Interviewer: What is the target?

Designer: It is a CENP-V/GFA domain-containing protein from Pseudomonadota, possibly just one domain of it. The site combines exposed strands, their adjoining loops and a helix near the C-terminus.

Interviewer: The target sequence is: MKMLTGGCACEKVRYECTDVPIVQLMCHCRDCQRSSGTAFSAFIMVASDRFRYLKSEPAFFETVAESGRLFRRGFCNHCGSQISAHWPTRPQLLLLTVGSLDDPSKFEPTAETWLARVPSWHPLHPSTVKFREAPAEGVKERIEAYFARRTQS

The starting design, a 71-residue minibinder, is: GHPDDVDLTPEERAEKRRLVRESLEMVNIIPDKYIDKEQLKAQILNASYKQIKKIYMALLVYMIYLADANQ

Computed backbone of the complex, before any changes:
Amino acid sequence: MKMLTGGCACEKVRYECTDVPIVQLMCHCRDCQRSSGTAFSAFIMVASDRFRYLKSEPAFFETVAESGRLFRRGFCNHCGSQISAHWPTRPQLLLLTVGSLDDPSKFEPTAETWLARVPSWHPLHPSTVKFREAPAEGVKERIEAYFARRTQS
Amino acid sequence: GHPDDVDLTPEERAEKRRLVRESLEMVNIIPDKYIDKEQLKAQILNASYKQIKKIYMALLVYMIYLADANQ
């Protein structure tokens, strides 16, 4: 049985996940840049019901995006390692920082978001699906209509 | 077909055709200002079966989860 494991540098925060990633992504938004200290944060996305903390839970820092959406970033308050992130409005999804994985070499990014914020010194990954920014108002309704049509047949 | 796809079963080939079709449909919905449609369509059409599964999930997650983000 395949299991993803990881944690912080000081080992006070440890976790496991018994599923494969839903998506593997790099986000270039300014919050992700500030959080990581470089041009992006790298995440794997997993289902929350396949994940658990094994020791101490991380501390959390919550932000409000321009859209009003809450985003919570988990970090070890002893050693500073960035561990996880999630949207409280989407409790079924969890992001794990690639740097907190015990084996980060298996990271295969498939998407890059917020290309509009990529600094000029940072090269893009050659094989990712590229998104310039998050969808704006009006796009949500179009997407919902598509999925409604798709399920009628 | 893609060189990595020479040994796909008929079921896998049918699945690949579906994933390509649905990925192209999703690309057509996303406004040009958020993606490079020509580049992404080329990426989809040139993908192996393994690659298209990953592209499809990236598009699907973008469409369903990130697009529902407005308050």

How do they meet?

Designer: Binder helices 1 and 3 lie against the target helix bearing Ile143, Tyr146 and Phe147. The binder loop after helix 1, along with helices 2 and 3, covers the target stretch from Val129 to Ala136. All structures here are computed, and every binding outcome is inferred from them without measurement.

Interviewer: Each mutant is compared with the working design, the best so far. What does I64E do in helix 3?

Designer: It ranks about the same and is not kept. Ile64 only grazes target Arg90, whereas glutamate hydrogen-bonds to it through a backbone atom. Binder Tyr56 loses its hydrogen bond to target Arg150, which may offset the gain.

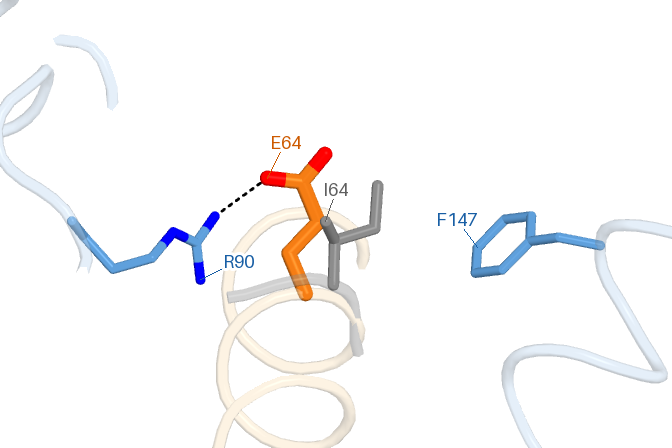
I64E near target Arg90 and Phe147, with the old side chain gray, the new one orange and target residues blue. Dashes in these pictures mark polar contacts in a single prediction; a bond that most other predictions lack is treated as absent in the text.

Interviewer: What about I30L in the loop with V61K in helix 3?

Designer: The pair is predicted to be severely damaging, leaving no reliable placement for the binder. Ile30 has no consistent target contact, but Val61 rests against target Val23 and Met45. Burying a lysine's charge there is the likelier problem, though neither swap appears alone.

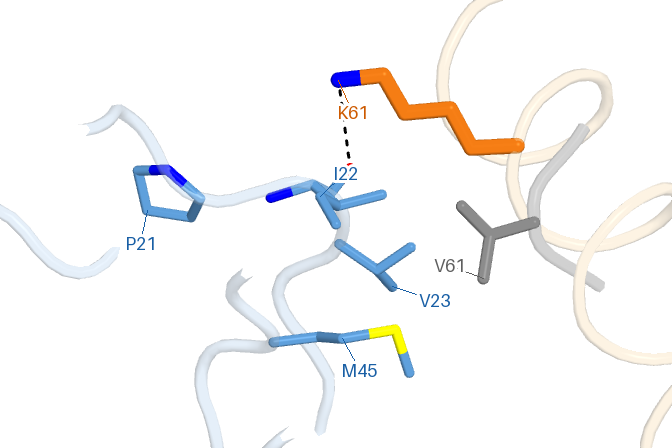
V61K with target Pro21, Ile22, Val23 and Met45.

Interviewer: And K33Q with Y34E, both in the loop?

Designer: This mutant ranks far worse, and its position on the target becomes uncertain. Both original residues make backbone hydrogen bonds with target Arg132, and Tyr34 also lies along target Glu133, Ala134 and Pro135. Replacing that ring with a negative charge beside Glu133 could be responsible.

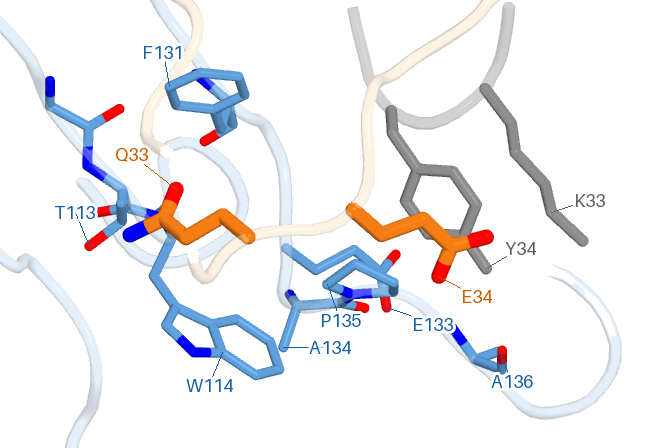
K33Q and Y34E laid onto the earlier pose, near target Phe131 and Glu133 to Ala136.

Interviewer: How does L40A in helix 2 fare with A67I in helix 3?

Designer: The calculation disfavors it. Alanine gives up most of Leu40's contact with target Val129, and binder Ala58 loses that valine too. Ile67 reaches target Ile143, Glu144 and Phe147, but the added contact apparently cannot compensate.

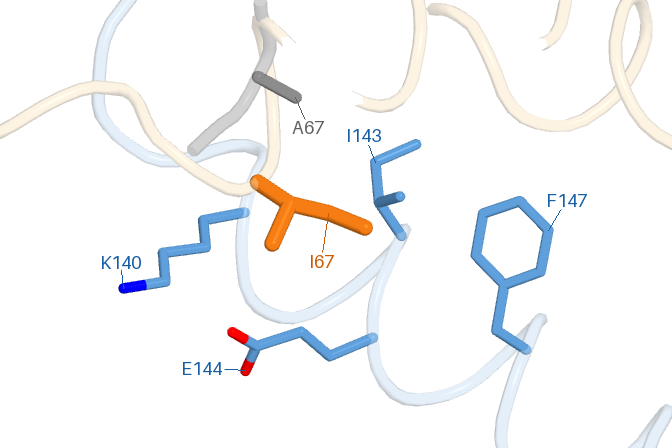
A67I near target Lys140, Ile143, Glu144 and Phe147, with the old binder laid onto the new pose.

Interviewer: What happens with P31L, I55R and Y65H together?

Designer: They are predicted to diminish binding sharply, and no dependable complex emerges. In the working design, loop residue Pro31 meets target Val139, while in helix 3 Ile55 covers target Val129 and Tyr65 skims target Arg69. A charge against Val129 or a loop loosened by losing proline could each explain it.

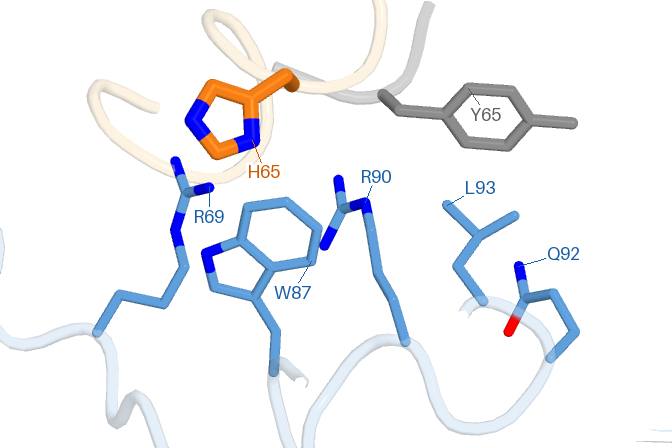
Y65H laid onto the earlier pose, among target Arg69, Trp87, Arg90, Gln92 and Leu93.

Interviewer: What of E22D and E25F in helix 1?

Designer: They are predicted to be tolerated, without gain, so the working design stays. As the binder repositions, Asp22 keeps the salt bridge to target Arg150 and hydrogen-bonds to target Tyr146. Phe25 still touches that tyrosine but cannot make the glutamate's hydrogen bond, so the two roughly trade roles.

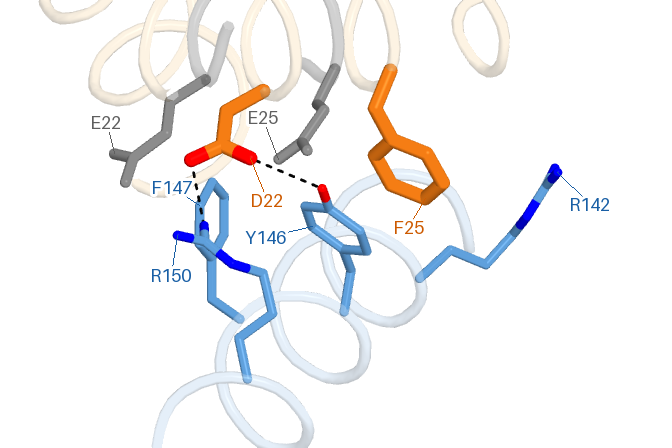
E22D and E25F beside target Arg142, Tyr146, Phe147 and Arg150.

Interviewer: And M57W in helix 3?

Designer: It ranks worse. Met57 only brushes target Ile22 and Val23, while tryptophan settles against Ile22. The contacts do not explain the decline.

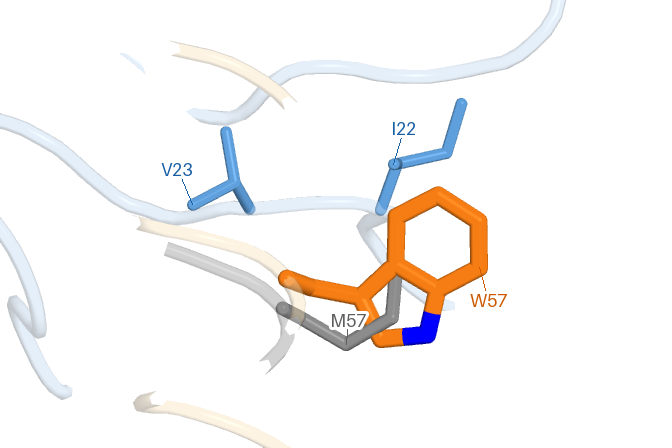
M57W beside target Ile22 and Val23.

Interviewer: What does A69L do toward the end of that helix?

Designer: The calculation is indifferent, and the swap is dropped. Binder Ala69 is only just in reach of target Arg69, and leucine finds no lasting partner, so its extra nonpolar surface seems unused.

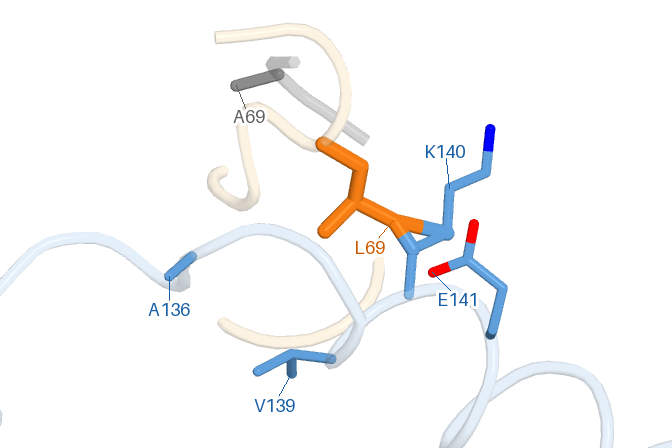
A69L with target Ala136, Val139, Lys140 and Glu141, the old binder laid onto the new pose.

Interviewer: How about K54Y with A58I, also in helix 3?

Designer: That mutant is predicted to diminish binding. Tyr54 still meets target Thr110 but forfeits the lysine's salt bridge to target Glu108. Ala58 sits against target Val129, whereas isoleucine meets target Val23, Ala111 and Phe131. The binder moves, and its Asp32 and Lys33 lose backbone hydrogen bonds with target Arg132. The lost charge, the added bulk or both may be responsible.

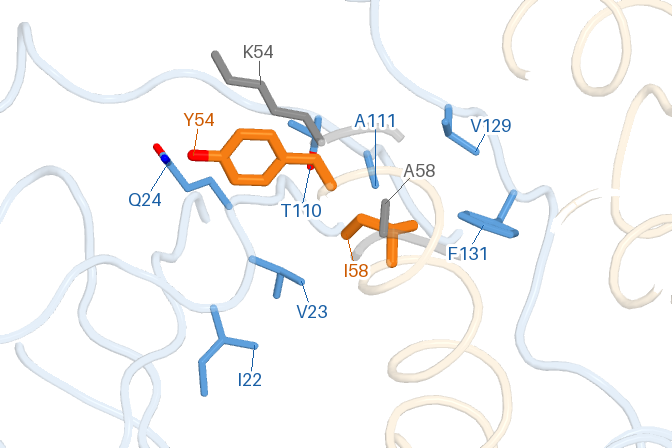
K54Y and A58I near target Val23, Thr110, Ala111, Val129 and Phe131.

Interviewer: What follows from I35V in the loop and L40S in helix 2?

Designer: They rank worse. Val35 retains the contact with target Phe131 but loses the backbone hydrogen bond with target Arg132. Ser40 bonds to the backbone of target Lys130 instead of covering Val129. Both mutants that shrink Leu40 decline, suggesting its bulk matters, although each carries another swap.

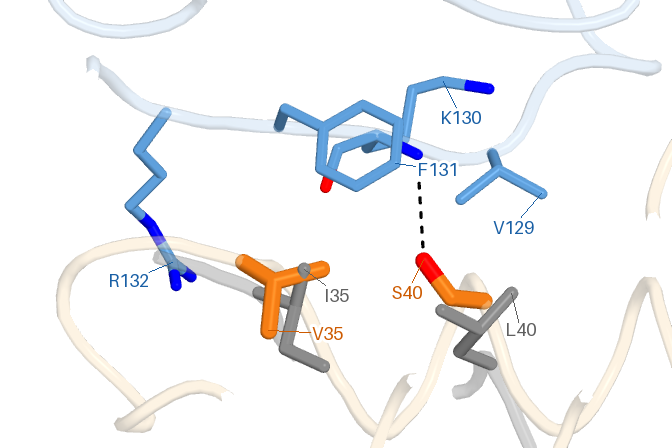
I35V and L40S along target Val129 to Arg132.

Interviewer: And I29V at the end of helix 1, with Y34L?

Designer: This mutant ranks better and becomes the working design. Val29 preserves the isoleucine's contacts with target Arg142, Ile143 and Tyr146. Leu34 keeps the backbone pairing with target Arg132 and still touches Glu133 and Pro135, while binder Pro31 now reaches target Arg142. Smaller nonpolar side chains may let the loop settle closer, but the credit cannot be divided.

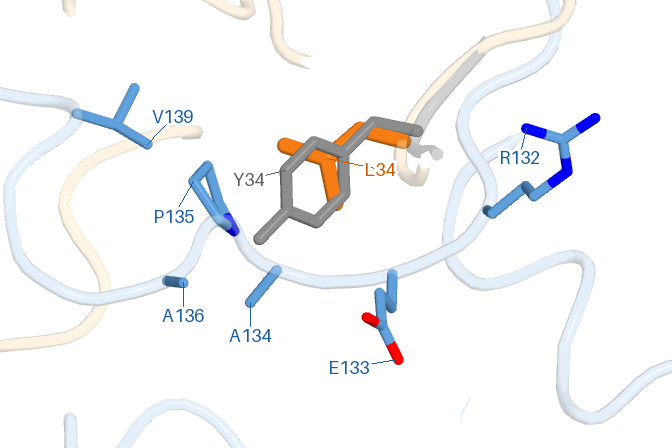
Y34L beside target Arg132 to Ala136 and Val139.

Interviewer: What about L59A with M63I in helix 3?

Designer: The calculation strongly disfavors them and cannot place the binder with any certainty. Leu59 lies against target Phe131, and Met63 against target Ile143 and Phe147. Alanine probably leaves a cavity, and branched isoleucine may not fit where flexible methionine does.

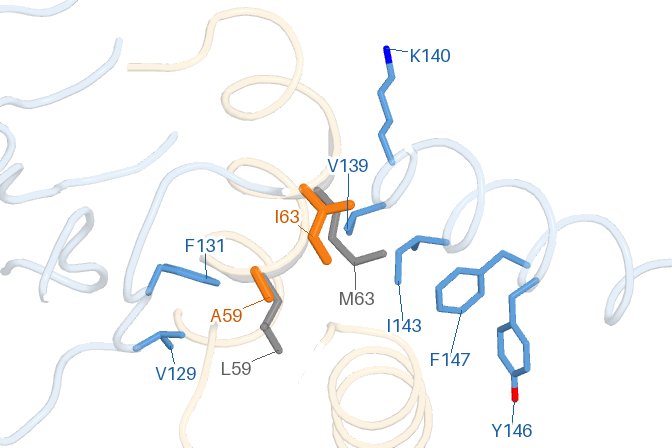
L59A and M63I among target Val129, Phe131, Ile143, Tyr146 and Phe147.

Interviewer: How does A67E fare?

Designer: It is predicted to be damaging. Ala67 now touches target Pro135, while glutamate meets target Lys140 without forming a salt bridge. Binder Val29 also loses its hold on target Arg142, and binder Met26 on target Tyr146, so the larger side chain may unsettle helix 1.

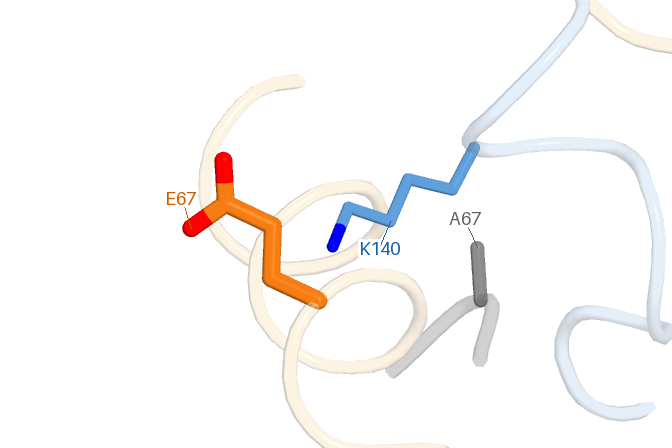
A67E beside target Lys140, with the old binder laid onto the new pose.

Interviewer: And L34I in the loop?

Designer: It is predicted to boost binding and joins the working design. The backbone pairing with target Arg132 persists, while the side chain trades target Glu133 and Pro135 for Phe131 and Ala136. Binder Asn28 gains a backbone hydrogen bond with target Arg142. Reaching the aromatic ring plausibly gives this nonpolar residue a better seat.

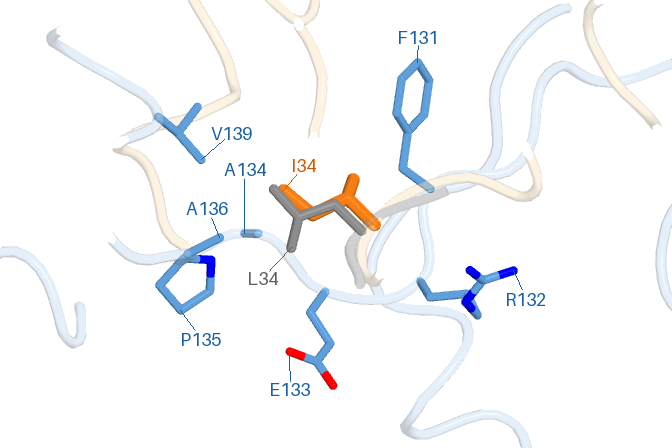
L34I beside target Phe131 to Ala136 and Val139.

Interviewer: What does A58V do in helix 3?

Designer: Its rank is essentially unchanged, so alanine stays. Valine keeps target Thr110 and Val129 and adds Ala111 and Phe131, but binder Leu59 loses Phe131. One neighbor seems simply to replace another.

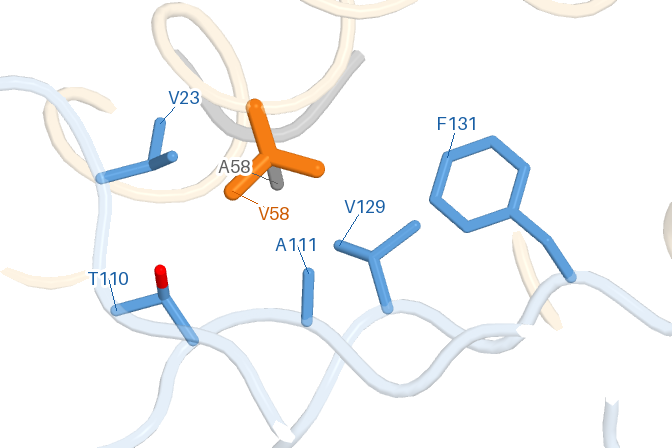
A58V among target Val23, Thr110, Ala111, Val129 and Phe131.

Interviewer: What about K33Q, I34L and I35E together in the loop?

Designer: They are predicted to be advantageous, and all are carried forward. Gln33 now pairs backbones with target Arg132, as Ile34 does before the swap, and rests against target Pro135 and Val139. Leu34 stays on target Phe131, while Glu35 leaves that ring to pair backbones with target Lys130. Binder Asp32 gains a salt bridge to target Arg142.

The loop appears to slide along the target's edge, and its more negative charge may suit these basic neighbors. No single swap earns the credit, though Gln33's presence here casts more suspicion on Y34E in the earlier pair.

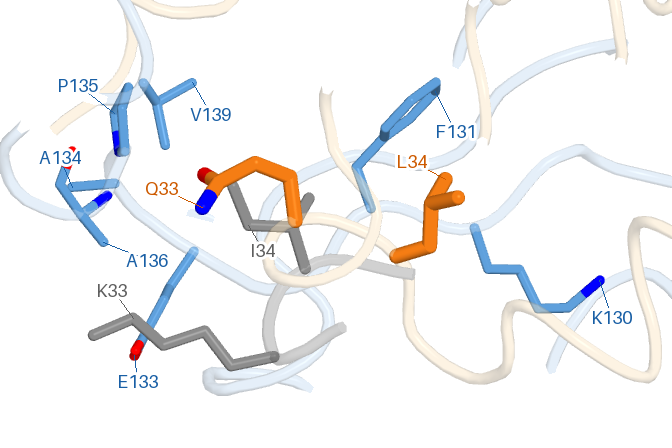
K33Q and I34L near target Lys130, Phe131, Pro135 and Val139, with the old binder laid onto the new pose.

Interviewer: How do K53R, A58V and I64E fare in helix 3?

Designer: They rank level with the working design and are set aside. Neither lysine nor arginine at 53 engages the target consistently. Val58 again reaches target Phe131 as binder Leu59 loses it, and Glu64 touches target Phe147 just as isoleucine does.

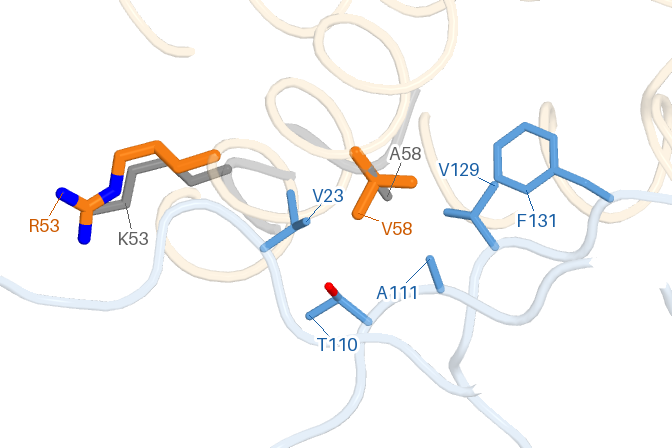
K53R and A58V, with target Val23, Thr110, Ala111, Val129 and Phe131.

Interviewer: And D32E in the loop with A58V?

Designer: The pair is predicted to be tolerated, with no advantage, and is not adopted. Glu32 keeps the salt bridge to target Arg142 and adds contact with target Val139, while binder Glu35 forms a bridge to target Arg132. Val58 repeats its exchange with Leu59. Either acid seems adequate at 32.

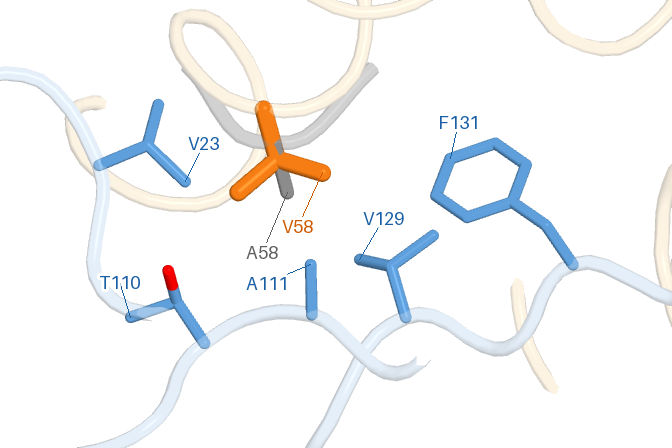
A58V with target Val23, Thr110, Ala111, Val129 and Phe131.

Interviewer: What happens with V20R in helix 1, plus D32E and I64E?

Designer: The calculation shows no real preference, so the working design stands. Position 20 stays clear of the target with either residue. Glu32 preserves the bridge to target Arg142, and Glu64 the contact with target Phe147. Binder Gln33 adds hydrogen bonds to the backbone of target Glu133 and Ala134, to no evident benefit.

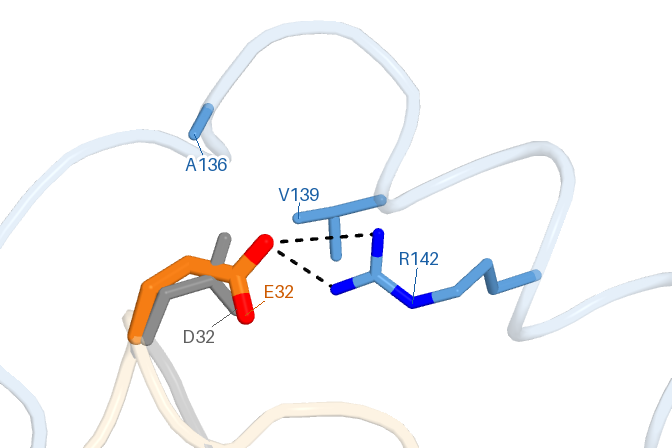
D32E beside target Ala136, Val139 and Arg142.

Interviewer: Which design is best overall?

Designer: The one carrying I29V, K33Q, Y34L and I35E. It ranks far better than the start, and its interface is predicted with confidence. Its sequence is: GHPDDVDLTPEERAEKRRLVRESLEMVNVIPDQLEDKEQLKAQILNASYKQIKKIYMALLVYMIYLADANQ

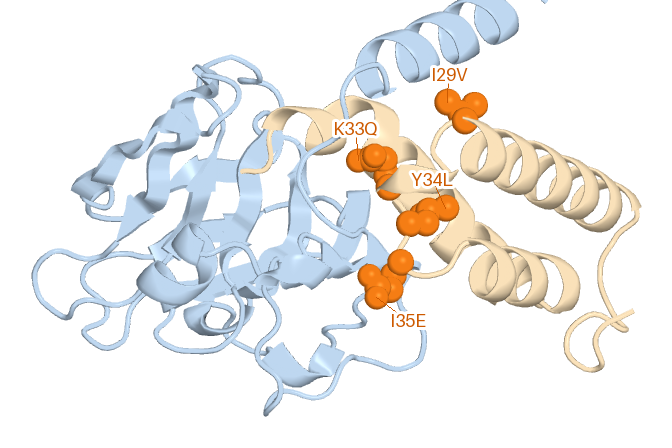
The final complex, with the target pale blue, the binder pale orange and side chains that differ from the start as orange spheres.

Interviewer: What does this target want from a binder?

Designer: The predictions favor a nonpolar core. Binder Leu40, Ile55 and Leu59 cover target Val129, binder Leu34, Leu59 and Tyr62 meet target Phe131, and binder Val61 faces target Val23 and Met45. Binder Val29 and Met63 lie against the target helix around Ile143 and Tyr146.

They also favor a loop that pairs its backbone with target Lys130 and Arg132, with a medium-sized nonpolar residue at 34 between Gln33 and Glu35. Complementary charges line the rim: binder acids at 22 and 32 face target Arg150 and Arg142, and binder Lys54 faces target Glu108.

The calculation disfavors mutants that put charge at binder positions 34, 55 or 61, or shrink Leu40 or Leu59, though these swaps all come in combinations. Tryptophan at 57 and glutamate at 67 are each disfavored alone, and extra bulk at 58 or 69 brings no predicted gain.